# Nanobody substitutions against a thioredoxin domain-containing protein

Target, a thioredoxin domain-containing protein from Propionibacteriales: MTRLVAGLAAAALLLSACSTAEDEGAGGTAGFVGGDGSVTIIAPEERSEAPALEGETLDGETLSTADFAGQPLIINVWGSWCAPCRAEAPELVKSSEELEGTANFLGINTRDTVAAALAFERSFGIGYPSLHDPDGVLLLEFAQLPPKAIPSTVVIDAEGRVAARVLGEVSASTLKGIVEDVNAS

Starting nanobody, numbered sequentially along the chain: QVQLVESGGGLVQAGGSLRLSCTASGRTSSLQGMAWFRQAPGKERDRVSAINLKTGRTWYHDSVKGRFTISRDNAKNTVYLQMNSLKPEDTAVYYCAASENAGRKYYESYKYWGQGTQVTVSS

Modelled complex:
């Protein structure tokens, strides 16, 4: 009777220790949180020009990020080997369909084989292109991304400047909010 | 909305040529990409060629490179597929597709579709 009751009381005390702050901000701006995690929104006057990335897509097409100018561009860094990237993929597909005509999507497929990446795309129904970055060299051009930031998402505004960054998984609702903010500025 | 109407299909002997046309109407200024797909009996609908309407950049499936050419006439809101050196393996229903985003590659990701035009290449 006595030892089983003491065990339940200890479990209750562990639940009360969950009163710590939800998020720890990084990057020096107020985070925008859509319930999926931390978002860094960069004020228009603090935005810097994004690098122009050029490379081959998984289908062998030559593409540049400059080809998407005039609308917000959502860049998602992913790999087929990445479990959180698999969890995120349905949200990215949903977002890319909801934002058609409003924002463009481009993946950077890092440290992955073309065959595995294409199988991943087919499995989730990813319809937007990805640049193939097997050696991780395209990622080095982004000063705003820490090493090993997978998955991560960068939002480029219509003027070609880095406007937002999401480290970790992103939801369709968070991307919608970011794009609306970026298009309104 | 956007409507797509294909034309130019038909019967041709192997080694022959056909030119497919796809005319877009409606809210065409919103389009960023157009593509040709084909579907042979018992096969999935596969992308044959594509064109970025902003940059003019083109893409071709390896099976048609050097034989097929995609082009656009801006004044007519029309995209063409010139198909040369046709083979019996090119026999399929050819579909025009369009998207309001650049770089779409799978048929599930295209929003607008024509009804298709039959191409039959006899040996």
């Amino acid at each position: 009777m006595t030892r089983l009751v003491a065990g339940l009381a200890a479990a209750a005390l562990l639940l009360s220790a969950c009163s710590t702050a939800e998020d720890e901000g990084a990057g020096g701006t107020a985070g925008f949180v859509g319930g999926d995690g931390s978002v860094t929104i960069i004020a228009p006057e603090e935005r810097s020009e994004a690098p122009a990335l050029e490379g081959e897509t998984l289908d062998g097409e030559t593409l540049s990020t400059a080809d998407f100018a005039g609308q917000p561009l959502i860049i998602n860094v992913w790999g087929s080997w990445c479990a959180p990237c698999r969890a995120e993929a349905p949200e990215l597909v949903k977002s890319s369909e909801e934002l058609e005509g409003t924002a463009n999507f481009l993946g950077i497929n890092t440290r992955d084989t073309v065959a595995a990446a294409l199988a991943f795309e087919r499995s989730f129904g990813i319809g937007y292109p990805s640049l193939h970055d097997p050696d991780g060299v395209l990622l080095l051009e982004f000063a705003q991304l820490p090493p090993k930031a997978i998955p991560s998402t960068v939002v480029i505004d219509a003027e070609g400047r880095v406007a937002a960054r999401v480290l970790g998984e992103v939801s369709a609702s968070t991307l919608k909010g970011i794009v609306e903010d970026v298009n309104a500025s | 909305q956007v409507q797509l109407v294909e034309s130019g299909g038909g019967l041709v002997q192997a080694g022959g040529s056909l030119r497919l046309s796809c005319t877009a109407s409606g809210r065409t200024s919103s389009l960023q990409g157009m593509a040709w797909f084909r579907q042979a009996p018992g096969k999935e609908r596969d992308r044959v060629s594509a064109i970025n309407l902003k940059t003019g950049r083109t893409w071709y499936h390896d099976s048609v490179k050097g034989r097929f050419t995609i082009s656009r006439d801006n004044a007519k809101n029309t995209v063409y597929l010139q198909m040369n050196s046709l083979k019996p393996e090119d026999t399929a229903v050819y579909y025009c597709a369009a998207s309001e985003n650049a770089g779409r590659k799978y048929y599930e990701s295209y929003k607008y579709w024509g009804q298709g035009t039959q191409v039959t290449v006899s040996s």

All structures and binding outcomes here are computer predictions, not measurements.

## Step 1

Swap in Thr55 to Tyr and Arg57 to Thr, both in CDR2, and the nanobody ends up a weaker predicted binder. Neither version docks convincingly, so contacts cannot explain the difference. The starting design remains the parent.

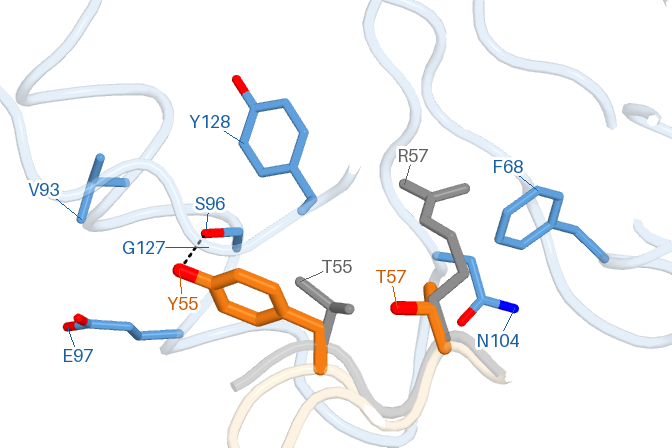
Thr55 to Tyr and Arg57 to Thr near target Phe68 and Asn104, with the parent overlaid on the new pose (old side chains gray, new orange, target blue). Dashes in these pictures mark polar contacts in a single prediction; a bond that most other predictions lack is treated as absent in the text.

## Step 2

Carrying Ala102 to Val in CDR3, the nanobody is predicted to bind better than the parent. A credible pose emerges, with Val102 against target Phe68 and its backbone hydrogen-bonded to target Asn104. The larger side chain probably covers the aromatic ring better than alanine can. This becomes the parent.

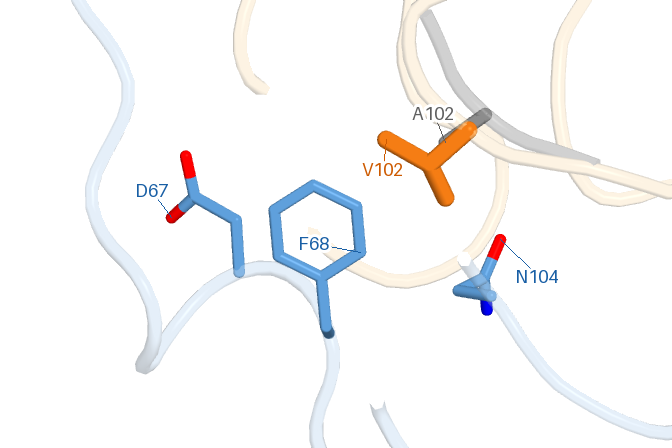
Ala102 to Val, with target Asp67, Phe68 and Asn104.

## Step 3

Arg104 to Leu with Lys111 to Glu, both in CDR3: a large predicted impairment. In the parent, both residues brush target Glu100, and the variant has no reliable pose. Making the loop more negative may suit this acidic surface poorly. The parent stays.

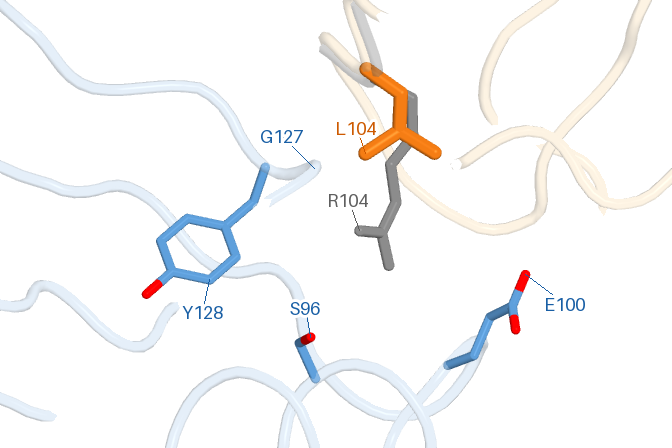
Arg104 to Leu, with target Ser96, Glu100, Gly127 and Tyr128.

## Step 4

Swap in Arg57 to His, and predicted binding weakens. Arg57 forms a salt bridge with target Asp67, whereas the variant finds no clear placement. Histidine, bulky and mostly neutral, may be an awkward partner for that carboxylate. It is dropped.

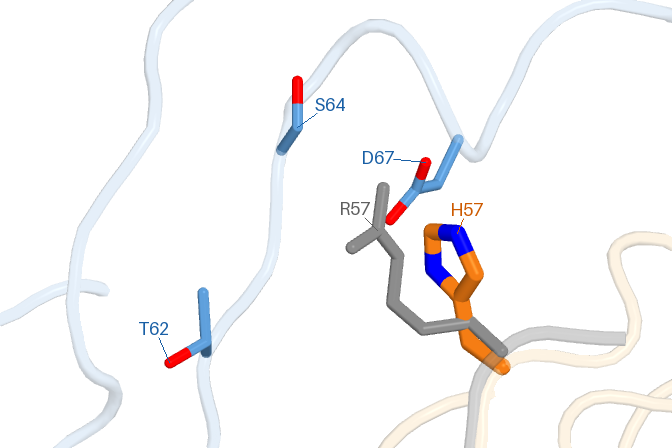
Arg57 to His, with target Thr62, Ser64 and Asp67.

## Step 5

Carrying Trp59 to Asn in CDR2 and Val102 to Gln, the nanobody is expected to bind much like the parent. Trp59 rests on target Glu61, which Asn59 only grazes. Gln102 keeps the contact with target Phe68 but loses the backbone hydrogen bond.

The pose shifts, giving nanobody Arg104 salt bridges to target Asp59 and Glu121, while framework Arg47 loses its bridge to Asp59. Gains and losses seem to cancel, and the parent stays.

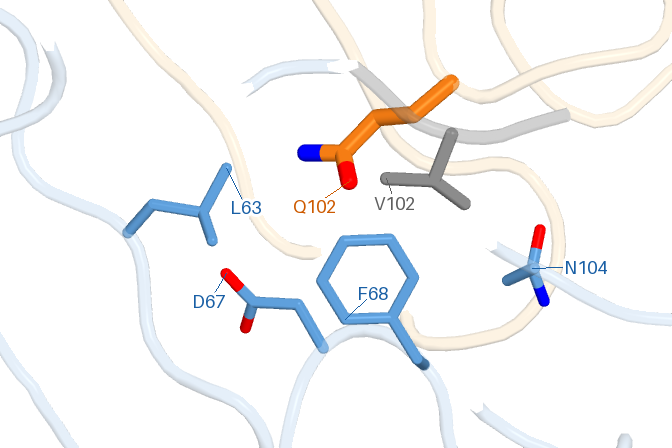
Val102 to Gln, with target Leu63, Asp67, Phe68 and Asn104.

## Step 6

Lys105 to Gly with Ser109 to Tyr, both in CDR3: a severe predicted setback. In the parent, Lys105 pairs with target Glu121 and Ser109 lies against target Gly127. The variant has no dependable pose, perhaps through lost charge, a floppier loop or crowding by tyrosine. Neither substitution is kept.

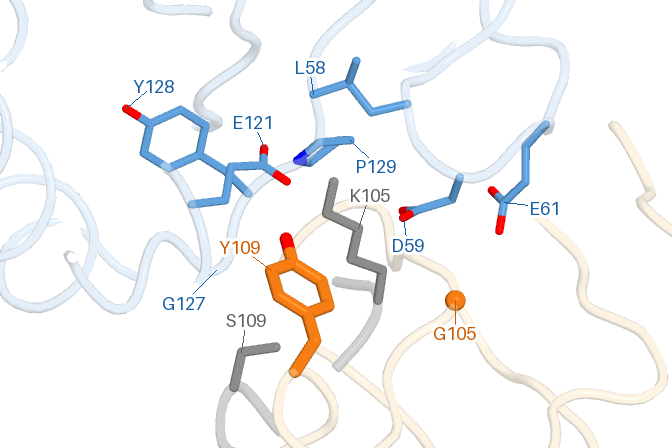
Lys105 to Gly and Ser109 to Tyr, with target Asp59, Glu121 and Gly127.

## Step 7

Swap in Arg104 to Asp, and the result is a weaker predicted binder. The arginine only skims target Ser96, Glu100, Gly127 and Tyr128, yet the pose becomes uncertain without it. Nearby target acids plausibly repel aspartate. The parent stays.

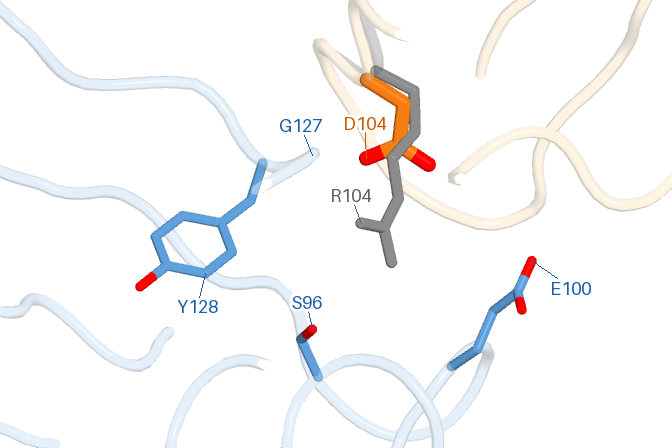
Arg104 to Asp, with target Ser96, Glu100, Gly127 and Tyr128.

## Step 8

Carrying Thr58 to Asn in CDR2 and Tyr107 to Glu in CDR3, the nanobody is predicted to bind far better. Neither position touches the target consistently, before or after, so the effect appears indirect and cannot be assigned to either one.

The pose shifts: nanobody Arg104 gains salt bridges to target Asp59 and Glu121 and a hydrogen bond to the target's Tyr128 backbone, while nanobody Arg47 releases Asp59. Similar contacts appear in step 5 without benefit, so they are at most a partial explanation. Both substitutions enter the parent.

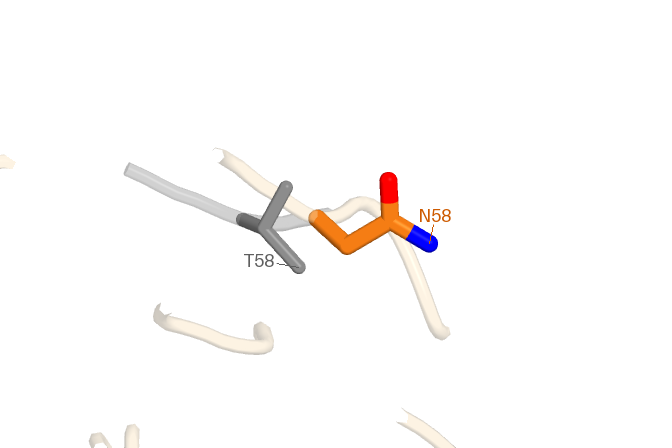
Thr58 to Asn, with no target residue close enough to draw.

## Step 9

Ser30 to Asn in CDR1 with Lys105 to Tyr: a large predicted loss. Ser30 only grazes target Glu100 and Gly101, while Lys105 now lies against target Asp59, with a backbone hydrogen bond. The variant does not dock convincingly. Losing a positive charge beside that acid is a possible cause, and the parent stays.

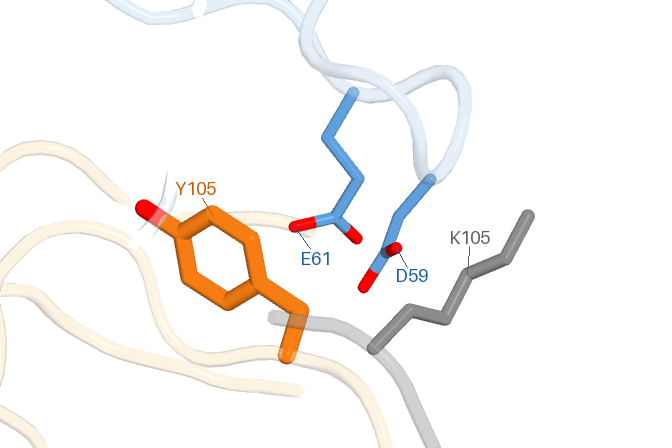
Lys105 to Tyr, laid onto the parent's pose, with target Asp59 and Glu61.

## Step 10

Swap in Lys54 to Tyr in CDR2 and Asn101 to Met in CDR3, and predicted binding falls. Lys54 brushes target Ala69, whereas Tyr54 settles against target Gly70. Asn101 hydrogen-bonds to the target's Gly127 backbone and contacts Tyr128 and Pro129. Met101 still touches Gly127 and Tyr128 but loses that bond, which may explain the decline. The pair is dropped.

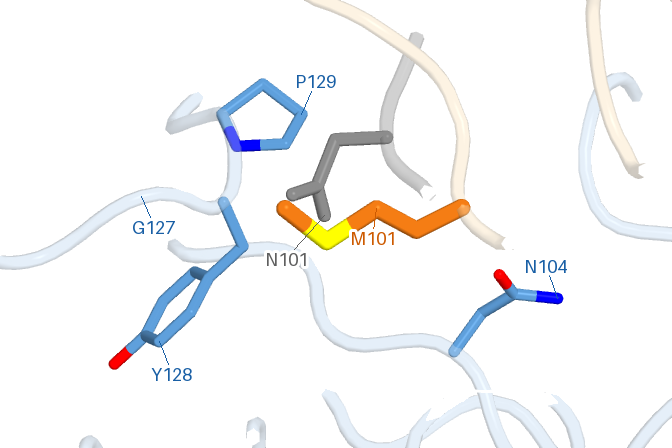
Asn101 to Met, with target Asn104, Gly127, Tyr128 and Pro129.

## Step 11

Carrying Lys105 to Ile and Tyr106 to Asn, the nanobody is expected to bind far worse. Both original CDR3 residues press against target Asp59, and the variant lacks a trustworthy pose. Shorter side chains and one less positive charge may leave that acid poorly matched. The parent stays.

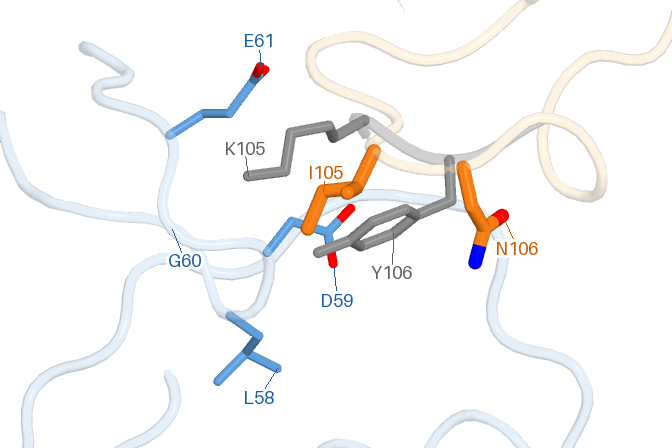
Lys105 to Ile and Tyr106 to Asn, laid onto the parent's pose, with target Leu58, Asp59 and Glu61.

## Step 12

Ser29 to Arg in CDR1 with Asn101 to Lys: a steep predicted decline. Ser29 has no lasting target contact, while Asn101 holds the target's Gly127 backbone. No clear pose survives. Lysine may be a poor stand-in for the compact amide, and extra positive charge is evidently not enough. Neither is kept.

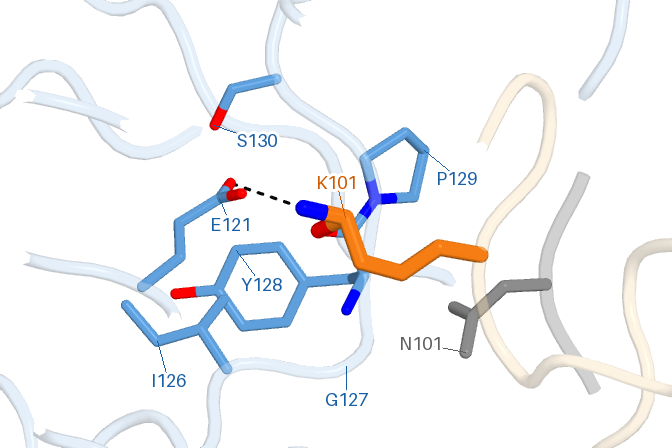
Asn101 to Lys, with target Glu121, Gly127, Tyr128 and Pro129.

## Step 13

Swap in Ser109 to Asn, and the nanobody becomes a weaker predicted binder. Ser109 makes no persistent contact in this parent. Asn109 reaches target Gly127, but nanobody Asn52 loses its hydrogen bond to the target's Asp67 backbone. The added bulk may nudge CDR2 away, and serine stays.

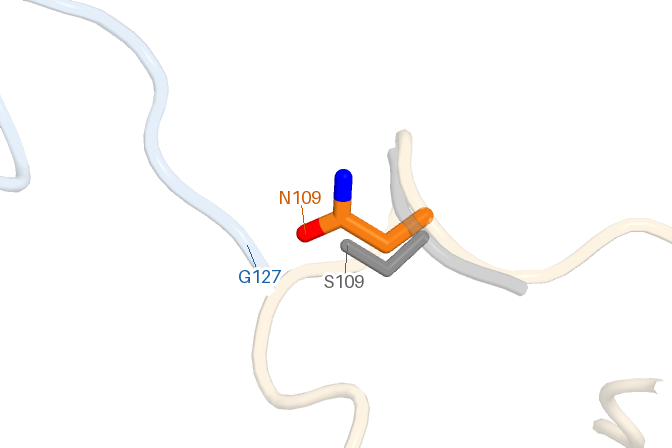
Ser109 to Asn beside target Gly127, with the parent overlaid on the new pose.

## Step 14

Carrying Gly103 to Val and Arg104 to Val, the nanobody is predicted to bind far worse, with no reliable pose. Gly103 lightly touches several target residues, including Leu63 and Pro129, and may have little spare room. Arg104 bridges target Asp59 and Glu121 and hydrogen-bonds to the Gly127 and Tyr128 backbone, which a valine side chain cannot do. The parent stays.

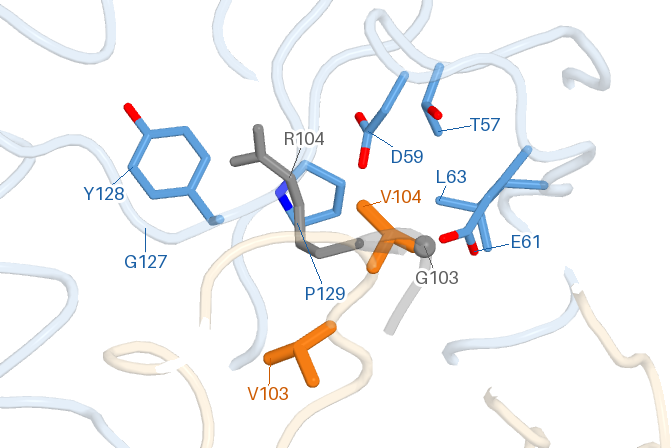
Gly103 to Val and Arg104 to Val, with target Asp59, Leu63, Tyr128 and Pro129.

## Step 15

Glu100 to Leu in CDR3 with Arg104 to Glu: a major predicted impairment. The nanobody's Glu100 sits against the target's like-charged Glu100, while Leu100 contacts that residue and target Gly101 without repulsion. However, Glu104 loses both salt bridges and merely skims target Gly127 and Tyr128 in a shifted pose. The charge reversal probably dominates, and the pair is dropped.

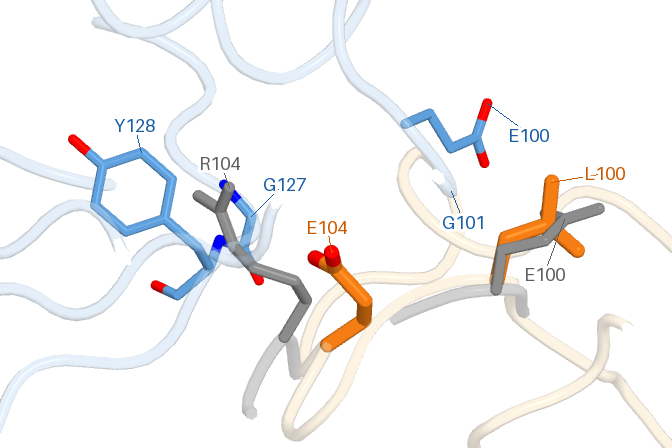
Glu100 to Leu and Arg104 to Glu near target Glu100, Gly101, Gly127 and Tyr128, with the parent overlaid on the new pose.

## Step 16

Swap in Arg104 to Met, and predicted binding drops sharply. Methionine lies against target Gly127 and Tyr128, but the salt bridges and hydrogen bonds vanish and the pose shifts. This lone substitution suggests that length is insufficient without arginine's charged, hydrogen-bonding tip. The parent stays.

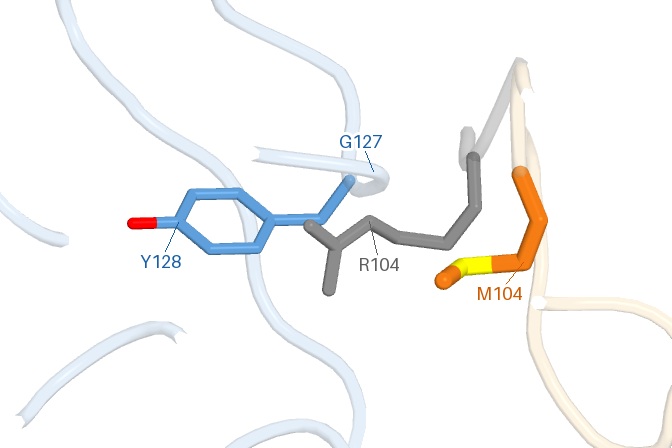
Arg104 to Met near target Gly127 and Tyr128, with the parent overlaid on the new pose.

## Step 17

Carrying Arg57 to Thr and Glu100 to Leu, the nanobody is predicted to bind far better. Thr57 replaces salt bridges to target Glu54 and Asp67 with a hydrogen bond to Asp67. Leu100 rests against target Glu100 and Gly101, plausibly relieving repulsion. Nanobody Asn101 gains hydrogen bonds to the target's Gly101 and Ala103 backbone, though nanobody Arg104 loses its bond to Tyr128.

Each substitution appears earlier in an unfavorable pair, and neither is tested alone, so the credit remains shared. Both are kept.

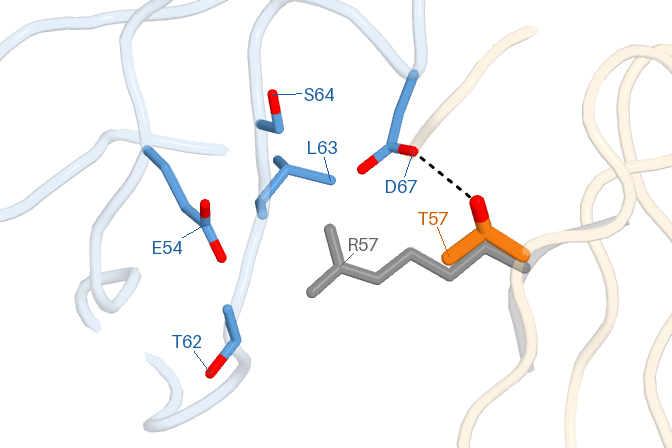
Arg57 to Thr, with target Glu54, Ser64 and Asp67.

## What the predictions favor

The best design combines Arg57 to Thr, Thr58 to Asn, Glu100 to Leu, Ala102 to Val and Tyr107 to Glu. It has a well-defined modelled interface and is predicted to bind far better than the start.

Final nanobody: QVQLVESGGGLVQAGGSLRLSCTASGRTSSLQGMAWFRQAPGKERDRVSAINLKTGTNWYHDSVKGRFTISRDNAKNTVYLQMNSLKPEDTAVYYCAASLNVGRKYEESYKYWGQGTQVTVSS

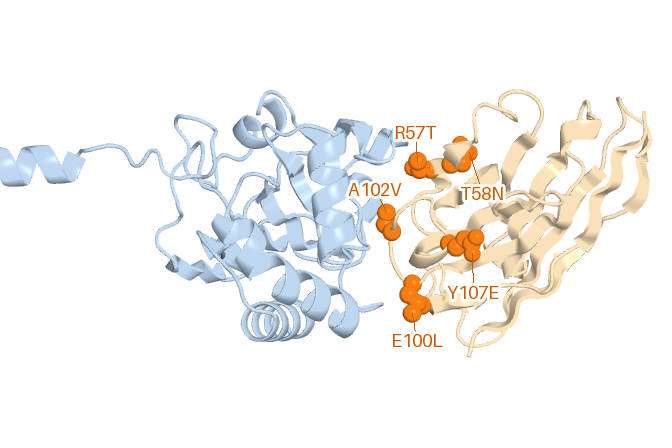
The final complex, with the target pale blue, the nanobody pale orange and substituted side chains as orange spheres.

The predictions favor a CDR3 that meets the target's acids with well-placed positive charges. Nanobody Arg104 has the strongest support: it bridges target Asp59 and Glu121, and every variant replacing it fares worse. Nanobody Lys105 and Tyr106 also hold Asp59, while Lys111 pairs with target Glu100 and framework Arg47 with target Glu61.

Position 102 suits a side chain large enough to cover target Phe68, such as valine. At 101, asparagine supplies hydrogen bonds to the target's backbone and Asn104. In CDR2, the small polar Asn52, Thr55 and Thr57 gather around target Asp67. Asn58 and Glu107 are favored as a pair, apparently acting indirectly.

On the nanobody, the predictions argue against acidic or hydrophobic replacements for Arg104, histidine at 57 and extra bulk at 109. More tentatively, since the evidence comes from paired substitutions, they favor keeping Gly103 and Lys105 and avoiding an acid at 100, opposite the target's own Glu100.